# An antibody Fv against a gamma-butyrobetaine hydroxylase-like domain

The starting design is an antibody Fv that sits with loops from both chains on its target, a gamma-butyrobetaine hydroxylase-like N-terminal domain-containing protein. All structures and binding outcomes here are computed, not measured.

Target: MAVSLTQATVIGNELAVSFSDGEELYLPLPTLRRACPCAACQGEPDALGRVLRPVVELGAKAFDLVKIEPIGGYAIQIGWADGHSTGLFSFDYLRRLALIGG

Starting design: VH: EVQLVQSGAEVKKPGESLKISCKGSGYTFTKSRMGWVRQMPGKGLEWMGDINVRSSYTTYSEKFKVQVTISADKSISTAYLQWSSLKASDTAMYYCARTTFSLKNGKSIEDYYWGQGTLVTVSS VL: DIVMTQTPLSLSVTPGQPASISCRSSQSLVSSVYANGLHWYLQKPGQSPQLLIYKISDRASGVPDRFSGSGSGTDFTLKISRVEAEDVGVYYCSQDFRGVTTFGQGTKVEIK

Here is the predicted structure of the unmutated complex.
Amino acid sequence: MAVSLTQATVIGNELAVSFSDGEELYLPLPTLRRACPCAACQGEPDALGRVLRPVVELGAKAFDLVKIEPIGGYAIQIGWADGHSTGLFSFDYLRRLALIGG
Amino acid sequence: EVQLVQSGAEVKKPGESLKISCKGSGYTFTKSRMGWVRQMPGKGLEWMGDINVRSSYTTYSEKFKVQVTISADKSISTAYLQWSSLKASDTAMYYCARTTFSLKNGKSIEDYYWGQGTLVTVSS
Amino acid sequence: DIVMTQTPLSLSVTPGQPASISCRSSQSLVSSVYANGLHWYLQKPGQSPQLLIYKISDRASGVPDRFSGSGSGTDFTLKISRVEAEDVGVYYCSQDFRGVTTFGQGTKVEIK
Repeated sequence: MAVSLTQATVIGNELAVSFSDGEELYLPLPTLRRACPCAACQGEPDALGRVLRPVVELGAKAFDLVKIEPIGGYAIQIGWADGHSTGLFSFDYLRRLALIGG
Repeated sequence: EVQLVQSGAEVKKPGESLKISCKGSGYTFTKSRMGWVRQMPGKGLEWMGDINVRSSYTTYSEKFKVQVTISADKSISTAYLQWSSLKASDTAMYYCARTTFSLKNGKSIEDYYWGQGTLVTVSS
Repeated sequence: DIVMTQTPLSLSVTPGQPASISCRSSQSLVSSVYANGLHWYLQKPGQSPQLLIYKISDRASGVPDRFSGSGSGTDFTLKISRVEAEDVGVYYCSQDFRGVTTFGQGTKVEIK
């Protein structure tokens, strides 16, 4: 039985999430933004299989979370005030981010 | 039975350093933020900053950002507020305040607890 | 920083009468993704502050139901339906909406 998301909300400067197994995670918003898994933030392989990561300058609005949307029972999509919303944070990825202290 | 016990009153001279403490008990220390609040004599409450104990991520009020250091020692469930060089204007009561919250049953529940305060007097 | 402005700064209330304290924020505190970060504290004479209301309207454990909070956007209110002698002290609103906490100036409540 897959673990499902039961709640996600921002409290202070942290995203708080809970899952159906009772686990709760607390992730600082800057941690989430800097760890965004999308292609624009991490890069995509080119025709030779190389991954070229873009250099991105982040303004103050890049750390303002404005949208959380559950996706497919396995992830959340996070929207930021700078207009960035392409990151899909799987529940497993959120757990990994929480383990490294954020 | 959450308790926040702060270190005792301090009488200091300008230019001296100081580190005051706040020891938490009766809860999971690493599932909390510990904040520090200043109250100058006869004045209101001023938030100085807090630390997310699990991550050690620290947030400061702009007013206090370069004046103090906030830290925690997880092994003894203790948070600290530290000055490298006290000024007479640092004379105040200092409170630690703990915030915890849980996302049980689809709702957030928040608890706030305050220490008893540490009076710091800085005078020539 | 979000500025919190309380009115009035002082109240003198006849026992048994209602009291109302207003708190206004310089920016909206309403969000579909943030827990509402508006809280109320009471500091009784000689004591540490204690939480009364969190998230605009939720009473803290052990707080009597004569205390209620309401509001949205930038305008928030704490009401005491019948003021008792034990309610004297200074009331503070605060916000921690985006990880930086600020307090209102405080409202001193006294009994006439």

H: and L: mark the binder's heavy and light chains, target residues have no prefix, and numbering is sequential along each chain.

In CDR-H3, H:Phe101 and H:Leu103 lie across the target's strands. In CDR-H2, H:Asn52 hydrogen-bonds to Glu14 and H:Ser55 rests on helical Gly101. L:Val33 and L:Ala35 pair with the backbone of Val10, while L:Arg98 forms a salt bridge with Asp64.

## The strand face and its borders

Do H:Phe101Met and H:Gly106Ser hurt predicted binding? No, it is essentially unchanged, so the starting design stays. Methionine only grazes Ile11 and Tyr26, where the ring packs, but H:Leu103 picks up Ile11, perhaps compensating. H:Ser106 makes no lasting contact.

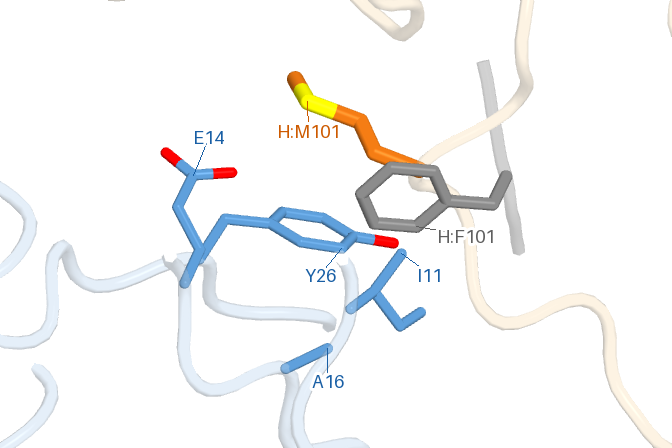
H:Phe101Met beside Ile11, Glu14 and Tyr26, with the old side chain gray, the new one orange and target residues blue. Dashes in these pictures mark polar contacts in a single prediction; the text counts only contacts that most of the models share.

What is the computed outcome of H:Ser55Phe with L:Tyr34Arg? An improvement, and both are carried forward. Phenylalanine reaches beyond Gly101 to Leu27, Pro28, Thr31 and Leu97, a largely nonpolar patch. Arginine keeps Val10, trades a backbone hydrogen bond at Leu65 for one at Gly12, and forms a salt bridge with Asp64. Burial and charge pairing could both contribute.

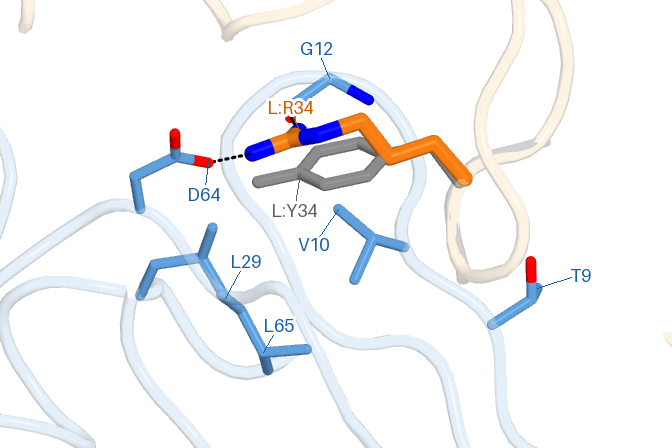
L:Tyr34Arg among Val10, Gly12, Asp64 and Leu65.

Is it true that H:Lys31Val and H:Leu103Tyr would impair recognition? No, predicted recognition stays steady, and neither is kept. Tyrosine touches Gln7 and Thr9, giving up leucine's contacts with Ala16, Val17, Ser18 and Glu24. In CDR-H1, valine gains packing on Tyr26, which may offset that loss.

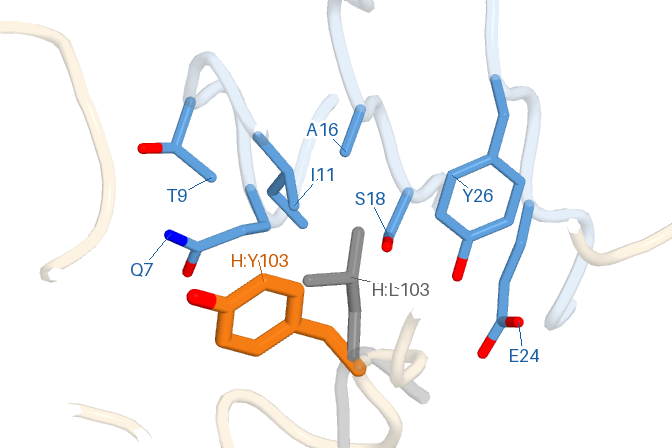
H:Leu103Tyr over Gln7, Thr9, Ala16 and Ser18.

Do H:Ser102Asp and L:Ser32Lys leave modelled binding intact? Yes, essentially untouched, and the pair is set aside. Both serines only brush the target in the best design so far. Aspartate comes close to the like-charged Glu24 without an evident net cost, and lysine finds no stable partner.

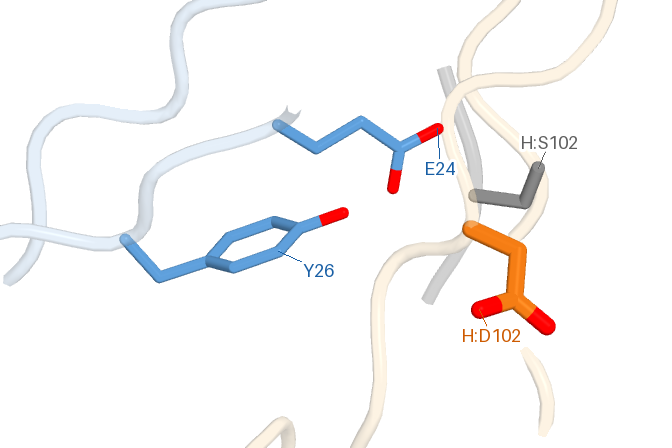
H:Ser102Asp near Glu24 and Tyr26.

## Around CDR-H2 and CDR-H3

Which way does predicted binding move with H:Tyr57Ile and L:Arg98Ser? Nowhere; it stays flat, and neither is adopted. Isoleucine holds Pro28 but loses Pro30, and serine drops a salt bridge to Asp64. That bridge may be dispensable because L:Arg34 also pairs with Asp64.

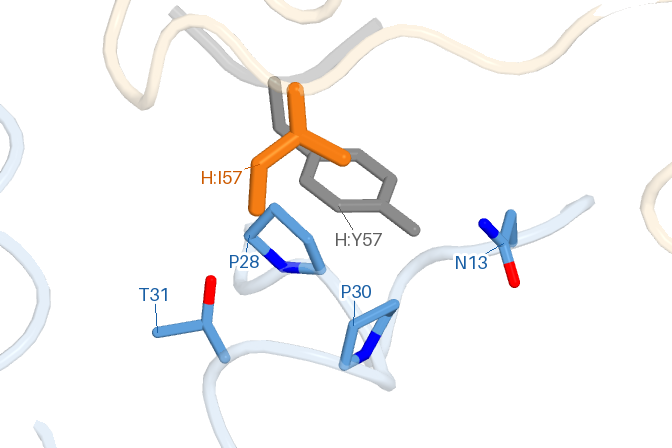
H:Tyr57Ile beside Pro28 and Pro30.

Do H:Asn52Trp and H:Phe55Glu hurt binding? Yes, they are predicted to, and both are dropped. Tryptophan lies against Asn13, Glu14 and Pro28 but loses the hydrogen bond to Glu14. Glutamate retains only Thr31 of phenylalanine's patch, plausibly because a charged group is costly to bury among leucines and proline.

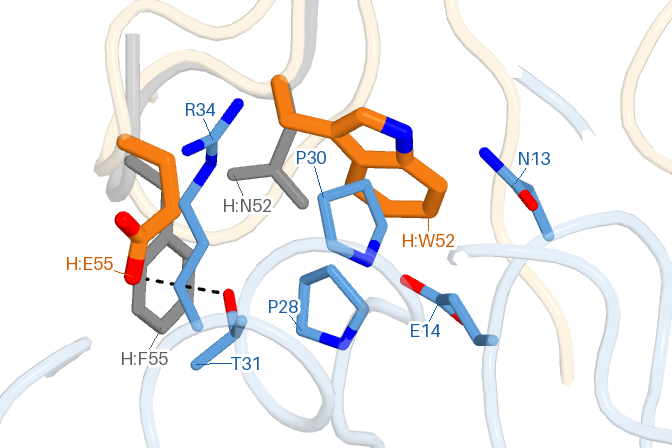
H:Phe55Glu and H:Asn52Trp near Glu14, Pro28 and Thr31, with the old binder laid onto the new pose.

What comes of H:Arg54Gln with H:Gly106Glu? A predicted improvement, making this the best design so far. Glutamine keeps arginine's hydrogen bond to the Ala98 backbone and replaces packing on Gly101 and Gly102 with a backbone bond to Gly102. H:Glu106 has no settled contact. Elsewhere, H:Arg33 gains a salt bridge to Glu14, while CDR-H3 loses bonds to Glu24 and Tyr26. These mixed changes point to no single cause.

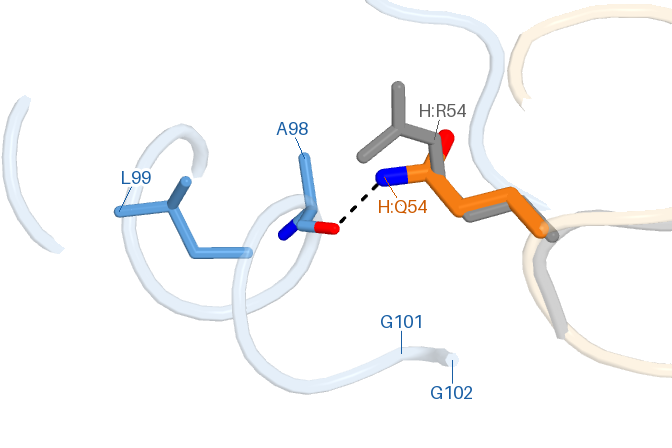
H:Arg54Gln beside Ala98, Gly101 and Gly102.

Would H:Phe101Tyr and H:Lys104Leu impair recognition? No, computed recognition holds level, and the pair is not retained. Tyrosine stays on Ile11 and adds a backbone hydrogen bond to Tyr26. Leucine settles against Gly22 and Glu24, where lysine makes little contact. The loss of H:Arg33's salt bridge may cancel these gains.

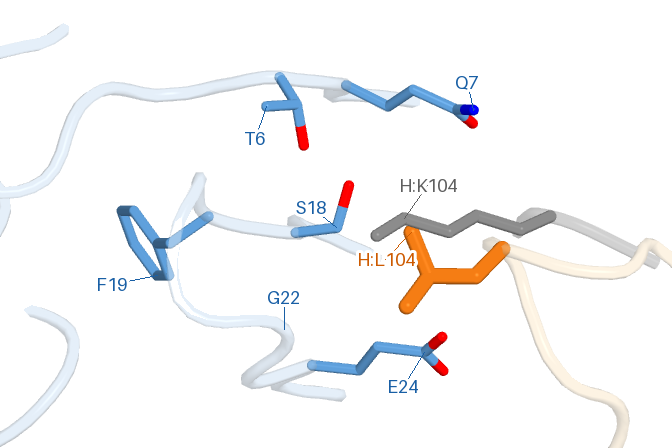
H:Lys104Leu near Gln7, Gly22 and Glu24.

Do H:Phe55His and H:Leu103Val leave binding intact? No, they impair predicted binding and are discarded. Histidine hydrogen-bonds to the Tyr26 backbone but leaves Leu27, Thr31 and Leu97, while the shorter valine loses Val17. H:Arg33's salt bridge also goes. New polar bonds seem insufficient to repay these losses.

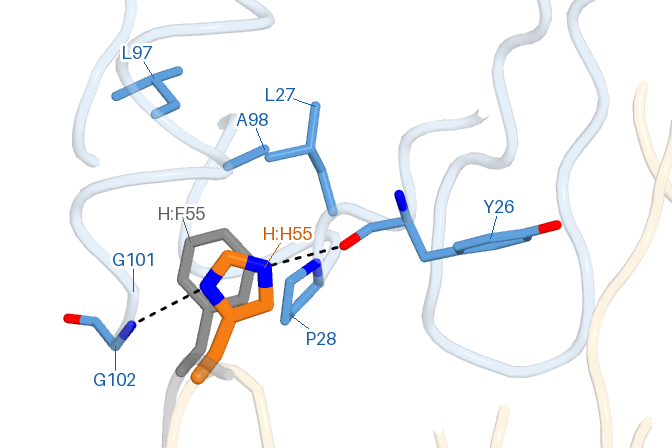
H:Phe55His among Tyr26, Leu27, Pro28 and Leu97.

In which direction do H:Lys31Arg and H:Phe55Leu move modelled binding? Downward, so neither stays. Position H:31 remains unengaged with either basic residue. Leucine reaches just Tyr26 and Pro28, and H:Gln54 loses its bond to Ala98. Hydrophobicity alone appears inadequate at H:55, where phenylalanine spans from strand to helix.

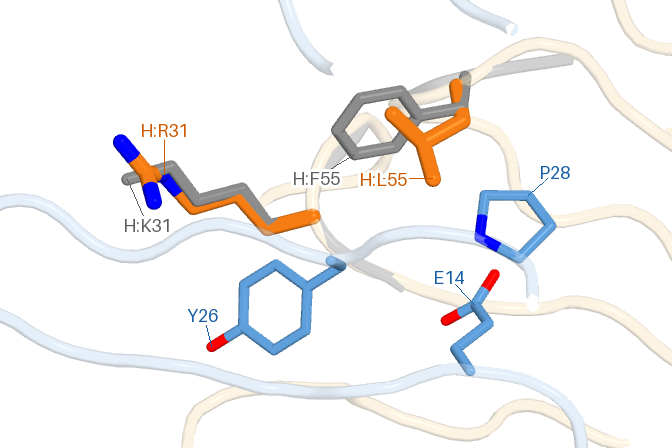
H:Phe55Leu and H:Lys31Arg near Glu14, Tyr26 and Pro28, with the old binder laid onto the new pose.

Do H:Tyr57Trp and H:Leu103Gln hurt predicted binding? Yes, by a large margin, and both are rejected. Tryptophan keeps Pro30 but loses Pro28, and nearby H:Phe55 slips off Leu97. Glutamine hydrogen-bonds to Ser18 in place of leucine's packing on Val17 and Ser18. Disturbing two patches at once may explain the size of the drop.

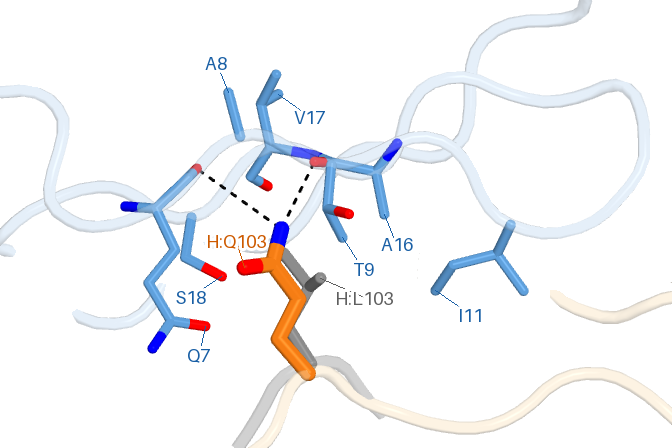
H:Leu103Gln over Gln7, Ala16, Val17 and Ser18.

What is the outcome of H:Phe55Tyr with L:Arg34Tyr? A reduction in expected binding, so the best design so far stands. The heavy-chain tyrosine bonds to the Tyr26 backbone but loses Thr31 and Leu97. The light-chain tyrosine exchanges the Asp64 salt bridge for a hydrogen bond and switches from Gly12 to Leu65. Lost burial, lost charge pairing or both could be responsible.

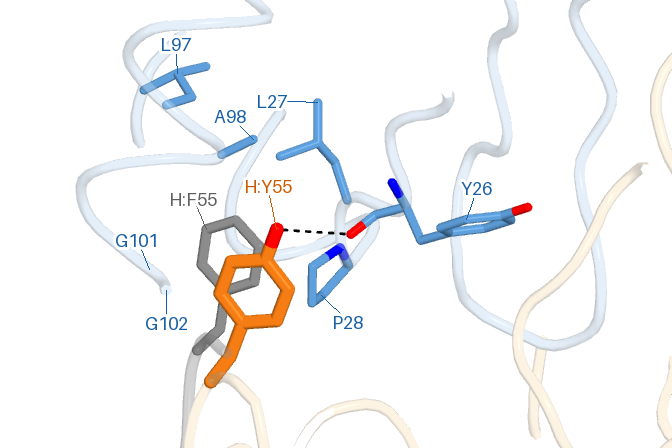
H:Phe55Tyr among Tyr26, Pro28, Leu97 and Gly101.

Is it true that H:Tyr57Phe and H:Ile109Val would weaken recognition? No, it stays steady in the prediction, and neither is taken up. Phenylalanine covers Pro28 and Pro30 just as tyrosine does, suggesting that the hydroxyl matters little. Neither residue at H:109 engages the target.

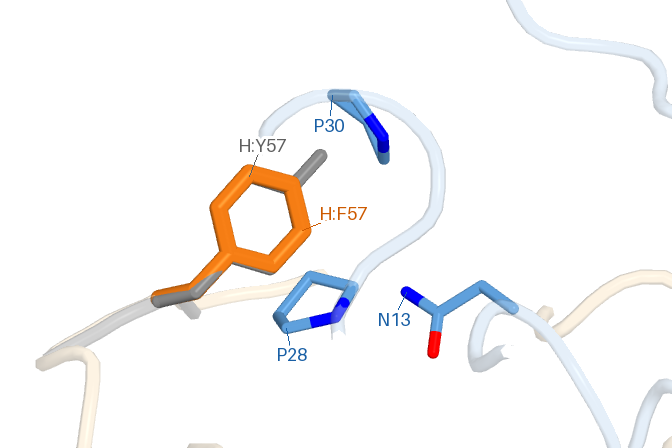
H:Tyr57Phe against Pro28 and Pro30.

## Around Val10, Ile11 and Glu14

Do L:Val33Ile and L:Asp96Thr leave computed binding intact? No, they impair it and are left behind. Isoleucine preserves the backbone bonds to Thr9 and Val10 but loses Lys67, and L:Arg34 shifts its hydrogen bond from Gly12 to Leu65. Position L:96 only skims Gly12 either way. The extra bulk may unsettle CDR-L1, though these small changes do not fully explain the result.

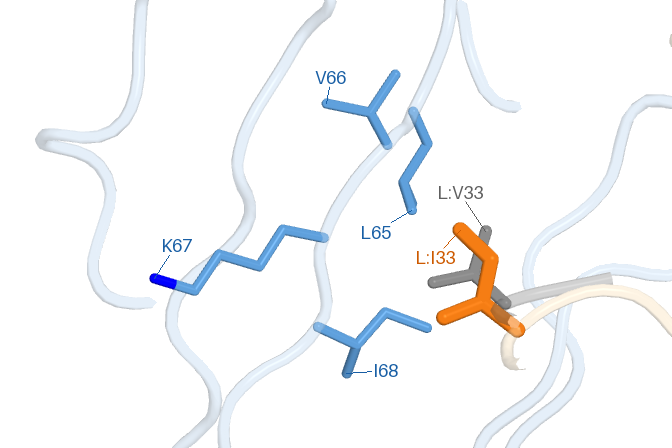
L:Val33Ile beside Leu65, Val66, Lys67 and Ile68.

Which way does predicted binding go with H:Arg33Leu and L:Gly99Arg? Downward, and neither is kept. Leucine still touches Glu14 but cannot form arginine's salt bridge, a plausible source of the decline. In CDR-L3, the new arginine rests on Asn13, which glycine only grazes.

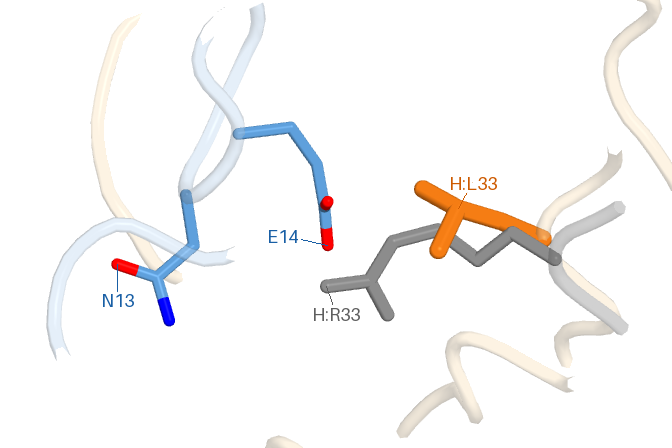
H:Arg33Leu beside Asn13 and Glu14.

Do H:Phe101Tyr and H:Ser108Ile hurt binding? No, they are predicted to help, and both are carried forward. Isoleucine covers Thr9 and Ile11, where serine has no lasting contact. Tyrosine keeps Ile11 and adds packing and a backbone bond to Tyr26, while H:Leu103 regains its bond to Glu24. The same tyrosine brings no net gain alongside H:Lys104Leu, so the isoleucine probably matters, alone or in combination.

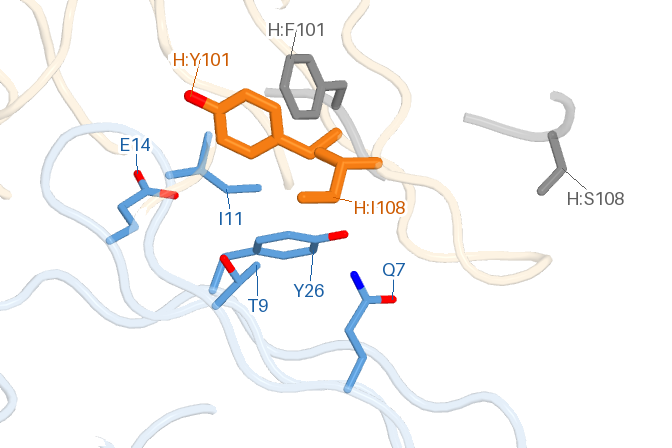
H:Phe101Tyr and H:Ser108Ile over Thr9, Ile11 and Tyr26.

What results from H:Asn52Arg with H:Glu106Gly? A reduction in modelled binding, so both are dropped. Arginine turns the Glu14 hydrogen bond into a salt bridge and reaches the Tyr26 backbone. However, it and H:Tyr57 lose Pro28, and H:Phe55 loses Leu97, suggesting that the longer side chain displaces CDR-H2. Position H:106 merely brushes Gln7 before and after.

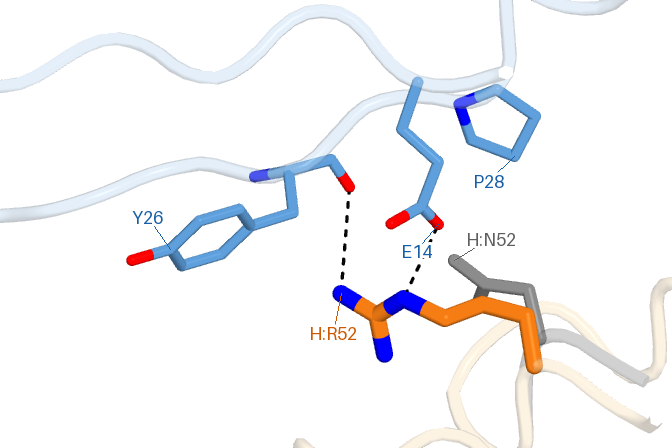
H:Asn52Arg near Glu14, Tyr26 and Pro28.

## The whole interface

The overall best design carries H:Arg54Gln, H:Ser55Phe, H:Phe101Tyr, H:Gly106Glu, H:Ser108Ile and L:Tyr34Arg. It is predicted to bind far better than the start, with a confidently modelled interface.

Final design: VH: EVQLVQSGAEVKKPGESLKISCKGSGYTFTKSRMGWVRQMPGKGLEWMGDINVQFSYTTYSEKFKVQVTISADKSISTAYLQWSSLKASDTAMYYCARTTYSLKNEKIIEDYYWGQGTLVTVSS VL: DIVMTQTPLSLSVTPGQPASISCRSSQSLVSSVRANGLHWYLQKPGQSPQLLIYKISDRASGVPDRFSGSGSGTDFTLKISRVEAEDVGVYYCSQDFRGVTTFGQGTKVEIK

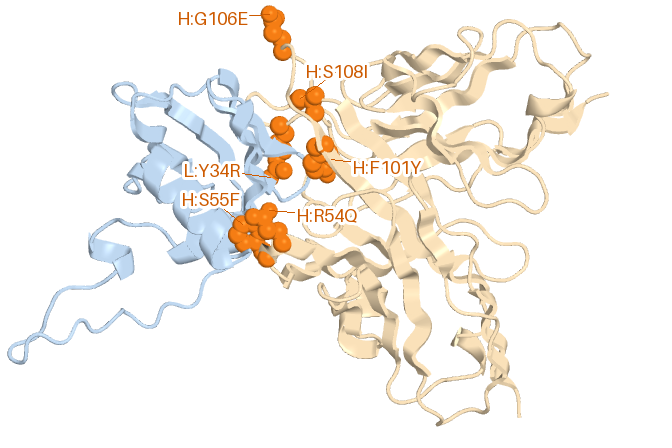
The final complex, with the target pale blue, the binder pale orange and side chains that differ from the start as orange spheres.

What does this target want from a binder? Because the replacements come in pairs, preferences at single positions are inferences. The predictions favor phenylalanine at H:55, spanning Leu27, Pro28, Thr31 and Leu97. On the strand face, they favor leucine at H:103, with tyrosine at H:101 and isoleucine at H:108 together covering Ile11. They also favor arginines at H:33 and L:34 opposite Glu14 and Asp64, a compact asparagine at H:52, and valine at L:33, where the backbone pairs with Val10. Glutamine at H:54, bonded to Ala98, is favored in company with H:Glu106.

The predictions argue against bulky residues at H:52, extra bulk at L:33, removal of those two arginines, and valine or glutamine at H:103, although tyrosine there is tolerated. Every pair that replaces H:Phe55 fares worse, even when it adds hydrogen bonds, so new polar contacts look worthwhile only where that nonpolar packing survives.